# Side-chain replacements in a minibinder against a Clostridium perfringens DUF2513 protein

The starting design was a 90-residue minibinder that lay against its target, a DUF2513 domain-containing protein from Clostridium perfringens, through binder helices 1 and 4. All structures and binding outcomes here were computed, and none was measured experimentally.

Target sequence: MRLNLEIIRSIMLSVEENLSINELGNIDPLFPDDIVEYPELKTYPKNEVIFYIKKLIEFNLLVKGKKYINSDCPTVIGITEKGYIFIDKINSNDKWSKFKSYLKKAGTFTFETFIQVAISSMINS

Starting design: MSEEEKWKPIFKLRRLAMEQQEIAEEGGDAEAVIDAFIELAKKLGLPSEERIEEVKKKLKEYAEKGELYAAAYLMGETIEEAAEELREQQ

Computed backbone of the complex, before any changes:
Amino acid sequence: MRLNLEIIRSIMLSVEENLSINELGNIDPLFPDDIVEYPELKTYPKNEVIFYIKKLIEFNLLVKGKKYINSDCPTVIGITEKGYIFIDKINSNDKWSKFKSYLKKAGTFTFETFIQVAISSMINS
Amino acid sequence: MSEEEKWKPIFKLRRLAMEQQEIAEEGGDAEAVIDAFIELAKKLGLPSEERIEEVKKKLKEYAEKGELYAAAYLMGETIEEAAEELREQQ
Repeated sequence: MRLNLEIIRSIMLSVEENLSINELGNIDPLFPDDIVEYPELKTYPKNEVIFYIKKLIEFNLLVKGKKYINSDCPTVIGITEKGYIFIDKINSNDKWSKFKSYLKKAGTFTFETFIQVAISSMINS
Repeated sequence: MSEEEKWKPIFKLRRLAMEQQEIAEEGGDAEAVIDAFIELAKKLGLPSEERIEEVKKKLKEYAEKGELYAAAYLMGETIEEAAEELREQQ
């Protein structure tokens, strides 16, 4: 299966936009079943969006919350420090193009390699 | 109406289902959450008026029996039925 980098970027940006704090100072969880319906994500296959949410949690870019009773994908209650570093590298079209260009020079597209490139200081320099 | 605004009631129903799950985990009275869930589902009109009345009856029965996880599962099932109907209308 080929990685869809646009889905990964859209998830991270959409989670950042939609995370909120309730009246008690707690993060309101984002439900994966709702995330798949977000405007920038609704055109992608839902199972692929869910797959990438799980991967982003596994590789410590998103903070997992409690599982919602009818879903095996955890809710999302935050973005990790690594996740914010990634967002900073891709939060404009110019940065995104530069990031993708550098990723091509790295020569592999595994999820692990993609994350390693995202946190690499070489992009910042 | 934007597509995000058409989905907001579904997102709100899911938060109510999560509240019911928390009540099941901690113990407590489900009446207020069930009433809020049914009221919102009726305003939405999904999955259907007939299904919503069936769900209301079952949720109240589960609450009377203390079957609080079953109520949370039924809320979740009802939400997915409503979401599917909304997708088909678009």

On binder helix 1, Glu3, Arg14, Arg15 and Glu25 formed salt bridges with target Lys42, Asp33 and Asp34, Asp28, and Lys66, respectively. Binder Phe11 rested on target Asp34 and Tyr38, while binder Met18 and Gln21 met the target's Lys66–Ile69 stretch. On helix 4, Ala72 and Tyr73 lay against target Ile69, and Arg87 paired with target Glu37.

Each candidate carried one replacement in the binder and was compared with the incumbent, the best design up to that point.

## R15Y

R15Y weakened predicted binding. Binder Arg15 had formed a salt bridge with target Asp28, which neutral tyrosine could not reproduce. The candidate had no reliable pose, so the lost charge pair was only a plausible cause.

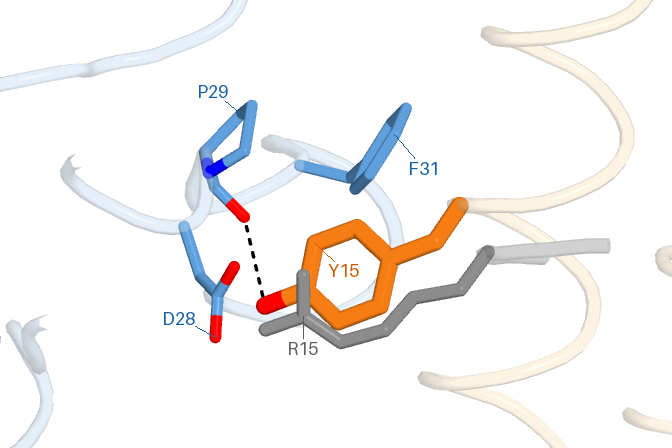
R15Y beside target Asp28, Pro29 and Phe31, with the old side chain gray, the new one orange and target residues blue. The close-ups each come from a single predicted structure, whose polar contacts are dashed; only those that persist from model to model count as bonds in the text.

## Q21Y

Q21Y had a large negative predicted effect. Binder Gln21 had hydrogen-bonded to the backbone of target Lys67 and Ile69. The tyrosine candidate could not be placed with confidence, suggesting that a rigid ring fitted poorly against this loop.

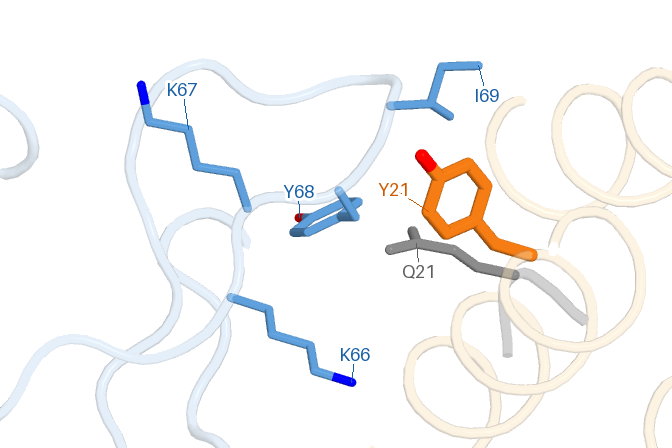
Q21Y next to target Lys66, Lys67, Tyr68 and Ile69.

## Q21E

With Q21E, predicted binding was stronger, and the candidate became the incumbent. Binder Glu21 kept the hydrogen bond to the target Ile69 backbone, lost that to Lys67 and added packing on Tyr68. Binder Arg14 and Ala17 left target Tyr68, while binder Glu22 gained a hydrogen bond to it and Ala72 gained a backbone hydrogen bond to target Asn70. The benefit may have come from this reseating along the loop.

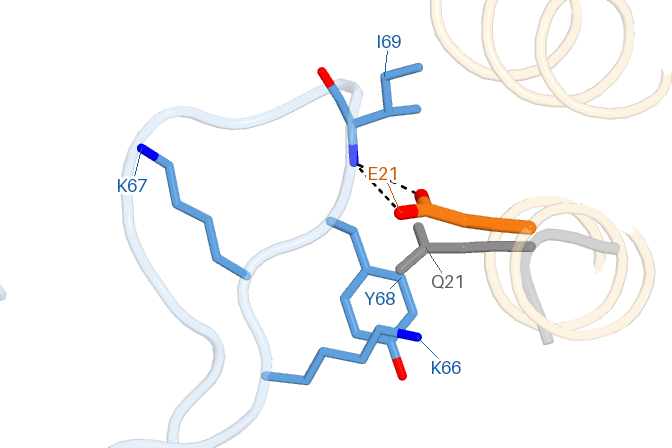
Q21E with target Lys66, Lys67, Tyr68 and Ile69.

## R14A

R14A made the design far less likely to bind, by the model. Binder Arg14 had lain across target Phe31, Asp33 and Asp34, forming a salt bridge with Asp34. Alanine offered neither reach nor charge, which probably explained why no dependable pose emerged.

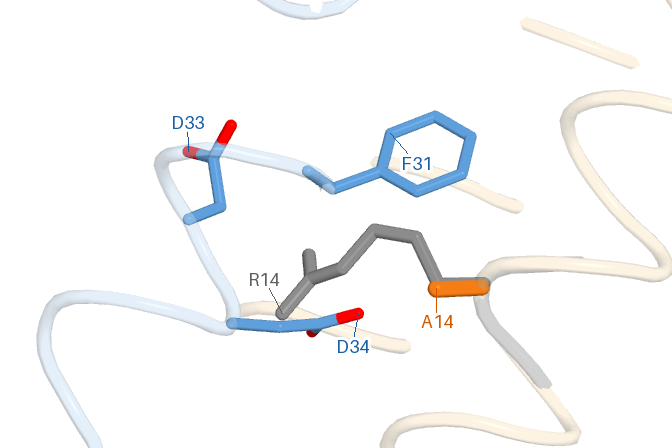
R14A, laid onto the earlier design's pose, with target Phe31, Asp33 and Asp34.

## F11Y

The F11Y candidate scored far below the incumbent in the model. Binder Phe11 had packed on target Asp34, Glu37 and Tyr38, whereas tyrosine retained only Asp34. Binder Glu3 also lost its packing on target Lys42. The site apparently could not accommodate the added hydroxyl.

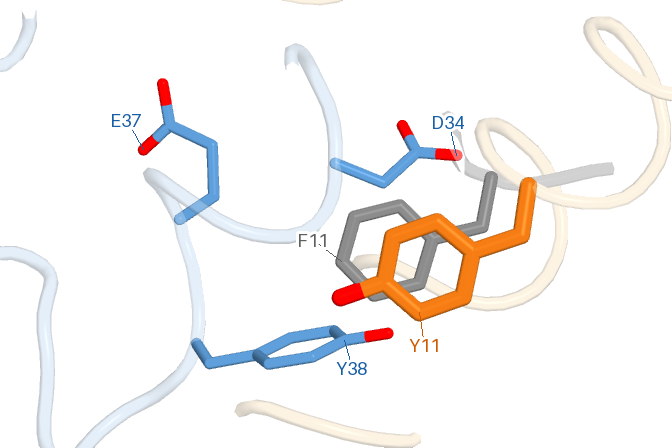
F11Y among target Asp34, Glu37 and Tyr38.

## Y73K

The predicted effect of Y73K was positive, and it was carried forward alongside Q21E. Binder Tyr73 had packed on target Ile69, while lysine only grazed Ile69 and Asn70. The reduced contact did not itself explain the gain, although a flexible chain may have suited the loop better than a ring.

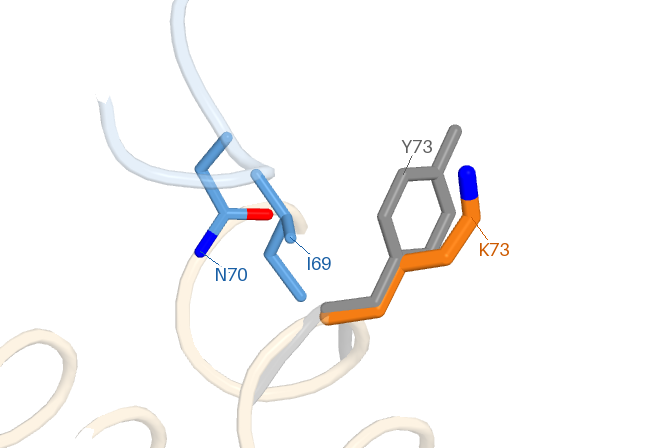
Y73K beside target Ile69 and Asn70.

## F11L

Predicted binding was much weaker with F11L. Binder Phe11 had rested on target Asp34 and Tyr38, but leucine merely brushed Asp34. A salt bridge gained between binder Arg14 and target Asp33 did not compensate. Hydrophobicity without the flat ring seemed insufficient.

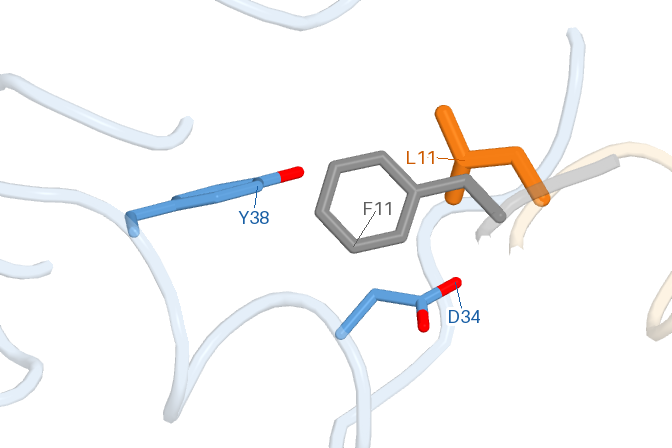
F11L with target Asp34 and Tyr38.

## A72H

A72H was expected to hurt binding severely. Binder Ala72 had hydrogen-bonded through its backbone to target Asn70, and the histidine candidate yielded no trustworthy pose. Such a bond requires a close approach, which the larger side chain may have blocked.

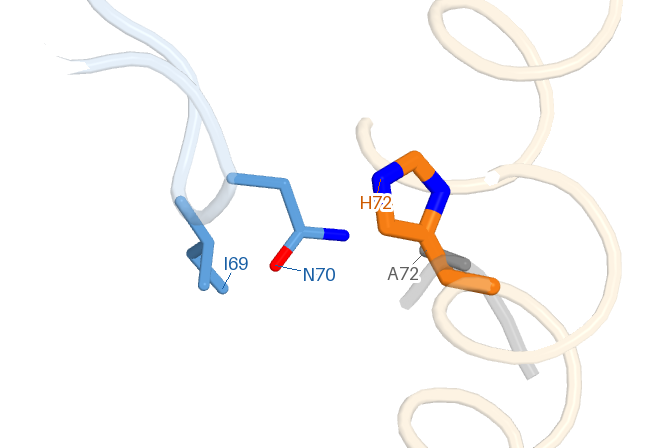
A72H near target Ile69 and Asn70.

## Y69N

Y69N scored below the incumbent for predicted binding. On binder helix 4, Tyr69 had made only marginal contact with target Ile69, and asparagine packed on it more fully. The added contact did not account for the decline, though a polar amide may have been a poor neighbor for a hydrocarbon side chain.

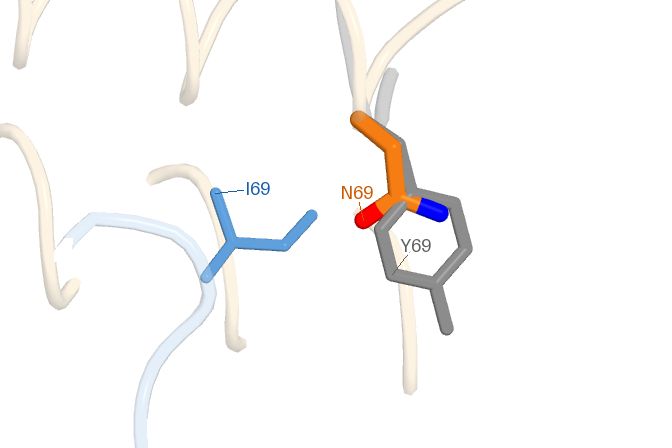
Y69N in the binder, opposite target Ile69.

## K73F

K73F had a negative predicted effect. Binder Lys73 had skimmed target Ile69 and Asn70, whereas phenylalanine packed on Ile69, as tyrosine once had. Both aromatic residues thus trailed lysine, suggesting that a ring was unfavorable here despite its closer contact.

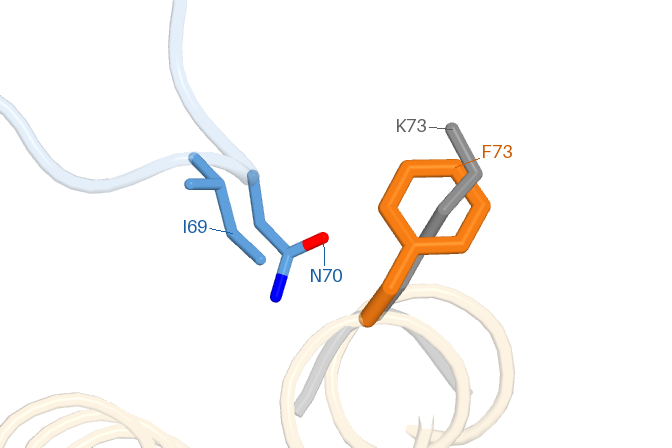
K73F with target Ile69 and Asn70.

## E21Q

Reverting with E21Q left the design less likely to bind, by the model. Glutamine kept Glu21's contacts with target Tyr68 and Ile69 and regained the hydrogen bond to the Lys67 backbone. Binder Arg15 also gained a salt bridge with target Asp28, and binder Tyr69 packed on target Ile69. These additions did not explain the loss, but glutamate's charge may have mattered near target Lys66 and Lys67.

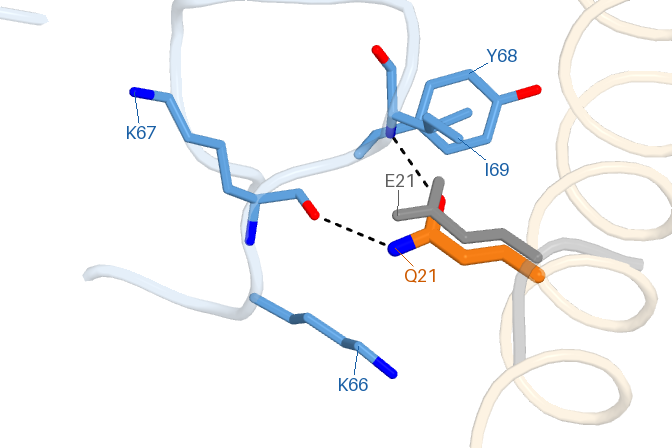
E21Q alongside target Lys66, Lys67, Tyr68 and Ile69.

## E21D

E21D sharply weakened predicted binding. Like binder Glu21, aspartate packed on target Tyr68 and Ile69 and hydrogen-bonded to the Ile69 backbone, and binder Tyr69 gained packing on that isoleucine. The contacts gave no reason for the drop. Aspartate's shorter reach or lower helix propensity might have contributed.

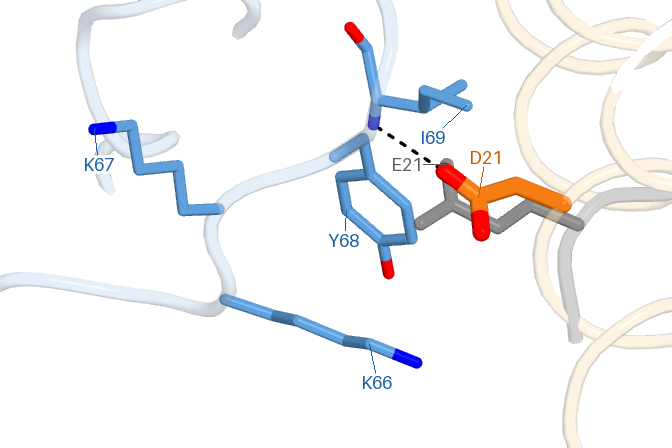
E21D facing target Lys66, Lys67, Tyr68 and Ile69.

## R87E

R87E left predicted binding essentially unchanged and was not retained. On binder helix 4, Arg87 had formed a salt bridge with target Glu37 while lying close to the like charge of target Lys46. Glutamate paired with Lys46 but sat near Glu37, so the two arrangements appeared to balance.

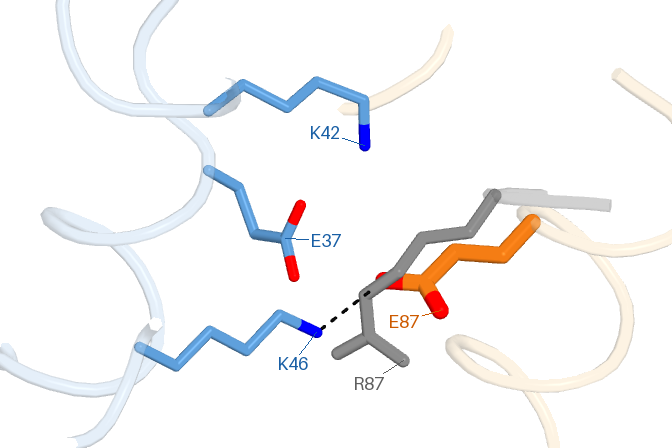
R87E near target Glu37, Lys42 and Lys46.

## E21R

The predicted effect of E21R was strongly negative. Binder Glu21 had accepted a hydrogen bond from the target Ile69 backbone, and the arginine candidate had no reliable pose. A longer, positive side chain probably suited this lysine-bearing stretch poorly.

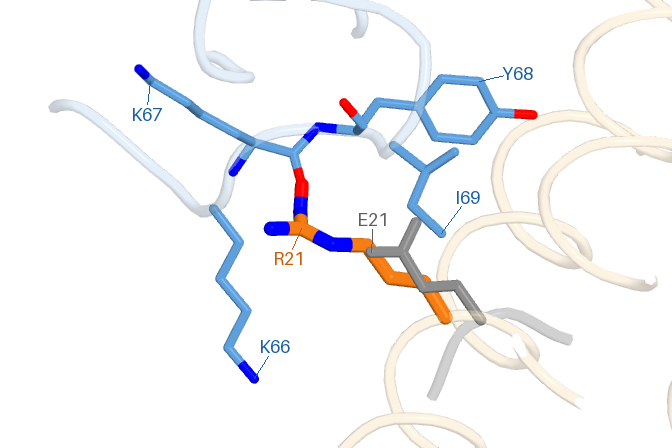
E21R by target Lys66, Lys67, Tyr68 and Ile69.

## M18Q

M18Q was expected to hurt binding. Binder Met18 had packed on target Phe31 and Tyr68. Glutamine kept both contacts and added a hydrogen bond to Tyr68, yet these aromatic neighbors seemed to prefer a nonpolar partner.

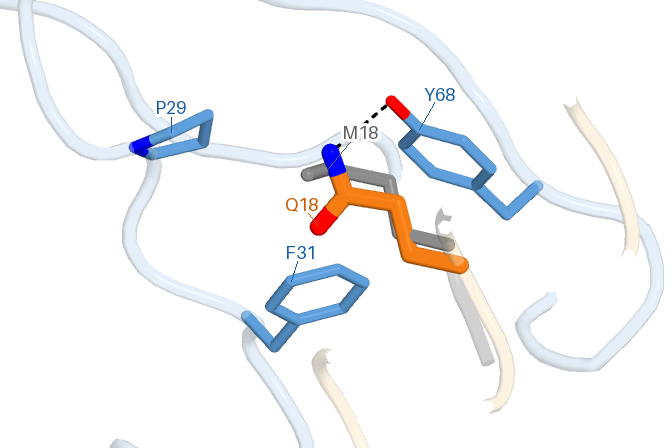
M18Q with target Pro29, Phe31 and Tyr68.

## F11E

With F11E, the design was much less likely to bind, by the model. Binder Phe11 had covered target Asp34 and Tyr38, and the glutamate candidate could not be positioned reliably. Loss of the ring was probably compounded by a negative charge beside Asp34.

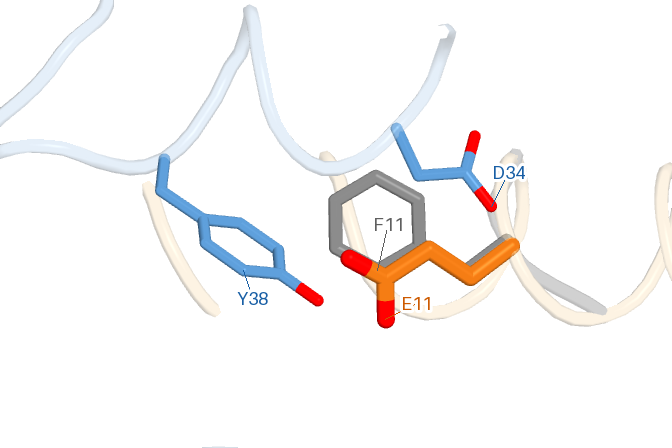
F11E, laid onto the earlier design's pose, with target Asp34 and Tyr38.

## Y69I

Y69I scored about level with the incumbent in the model and was not kept. Like tyrosine, isoleucine at binder position 69 only grazed target Ile69, although binder Lys73 now packed on that residue. Given the asparagine result, this position seemed to accept a large, mostly nonpolar side chain of either shape.

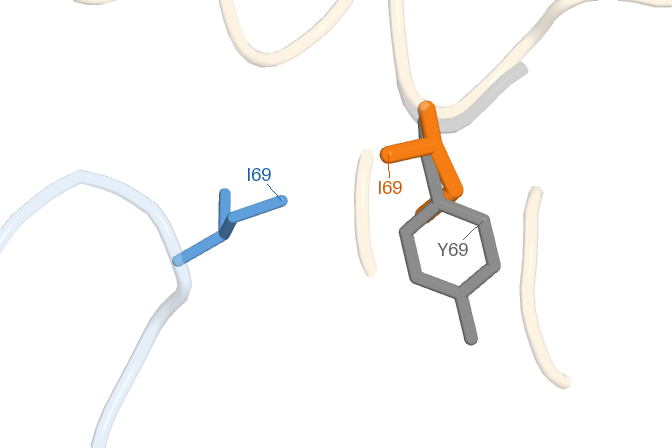
Y69I in the binder, beside target Ile69.

## F11K

F11K made predicted binding far weaker. Lysine kept binder Phe11's packing on target Asp34 but lost Tyr38, and a salt bridge gained between binder Arg15 and target Asp28 did not offset this. No substitute tried here preserved the Tyr38 contact, which pointed to a need for phenylalanine's particular shape.

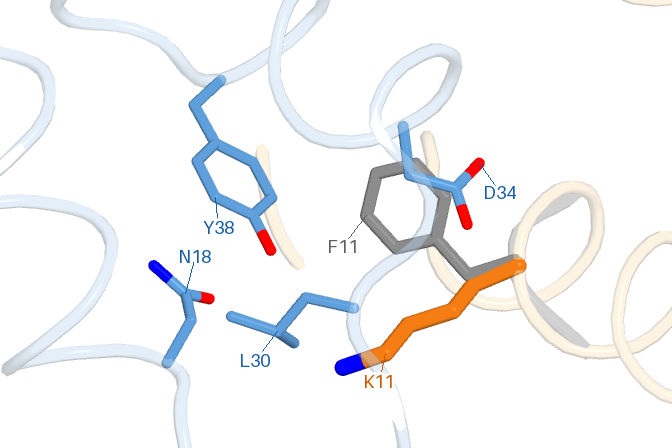
F11K with target Asn18, Leu30, Asp34 and Tyr38.

## E3H

E3H was expected to help binding, and the candidate replaced the incumbent. Near the start of binder helix 1, Glu3 had by then only a glancing contact with target Lys42. Histidine packed on target Pro39 and Lys42 and hydrogen-bonded to the Glu37 backbone. Its polar ring probably helped by supplying both kinds of interaction.

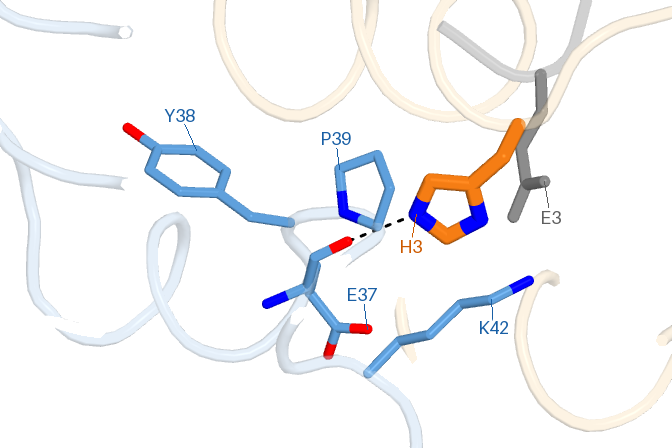
E3H with target Glu37, Tyr38, Pro39 and Lys42.

## Final design

The best design overall was E3H+Q21E+Y73K. Its predicted binding was far stronger than that of the starting design, and its interface was modelled with confidence.

Final sequence: MSHEEKWKPIFKLRRLAMEQEEIAEEGGDAEAVIDAFIELAKKLGLPSEERIEEVKKKLKEYAEKGELYAAAKLMGETIEEAAEELREQQ

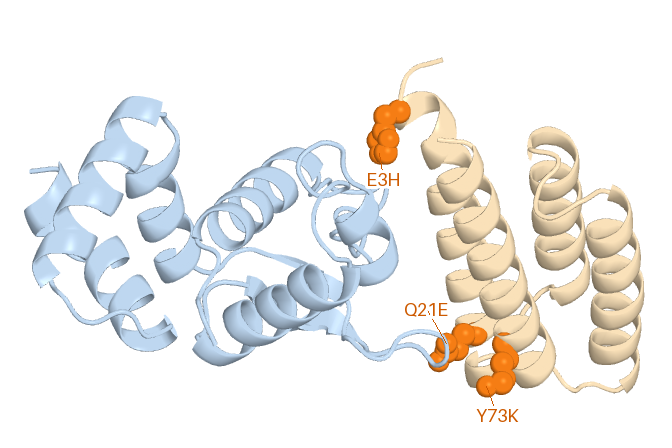
The whole final complex, with the target pale blue, the binder pale orange and side chains that differ from the start as orange spheres.

## What the predictions favored against this target

Binder helix 1 carried most of the interface. The predictions favored phenylalanine at position 11 against target Asp34 and Tyr38, arginine at 14 against Phe31, Asp33 and Asp34, and glutamate at 21 against Tyr68 and the Ile69 backbone. They also preferred histidine at 3 beside target Pro39 and Lys42, arginine at 15 near Asp28, and nonpolar methionine at 18 against Phe31 and Tyr68.

On binder helix 4, they favored a small residue at 72, whose backbone bonded to target Asn70, and lysine at 73. Position 69 accepted tyrosine or isoleucine, and position 87 either charge.

The predictions argued against replacing binder Phe11, even conservatively, truncating Arg14, or shortening, neutralizing or reversing the charge of Glu21. They also disfavored rings at binder positions 15, 21, 72 and 73, and amides at 18 and 69, even where these added contact.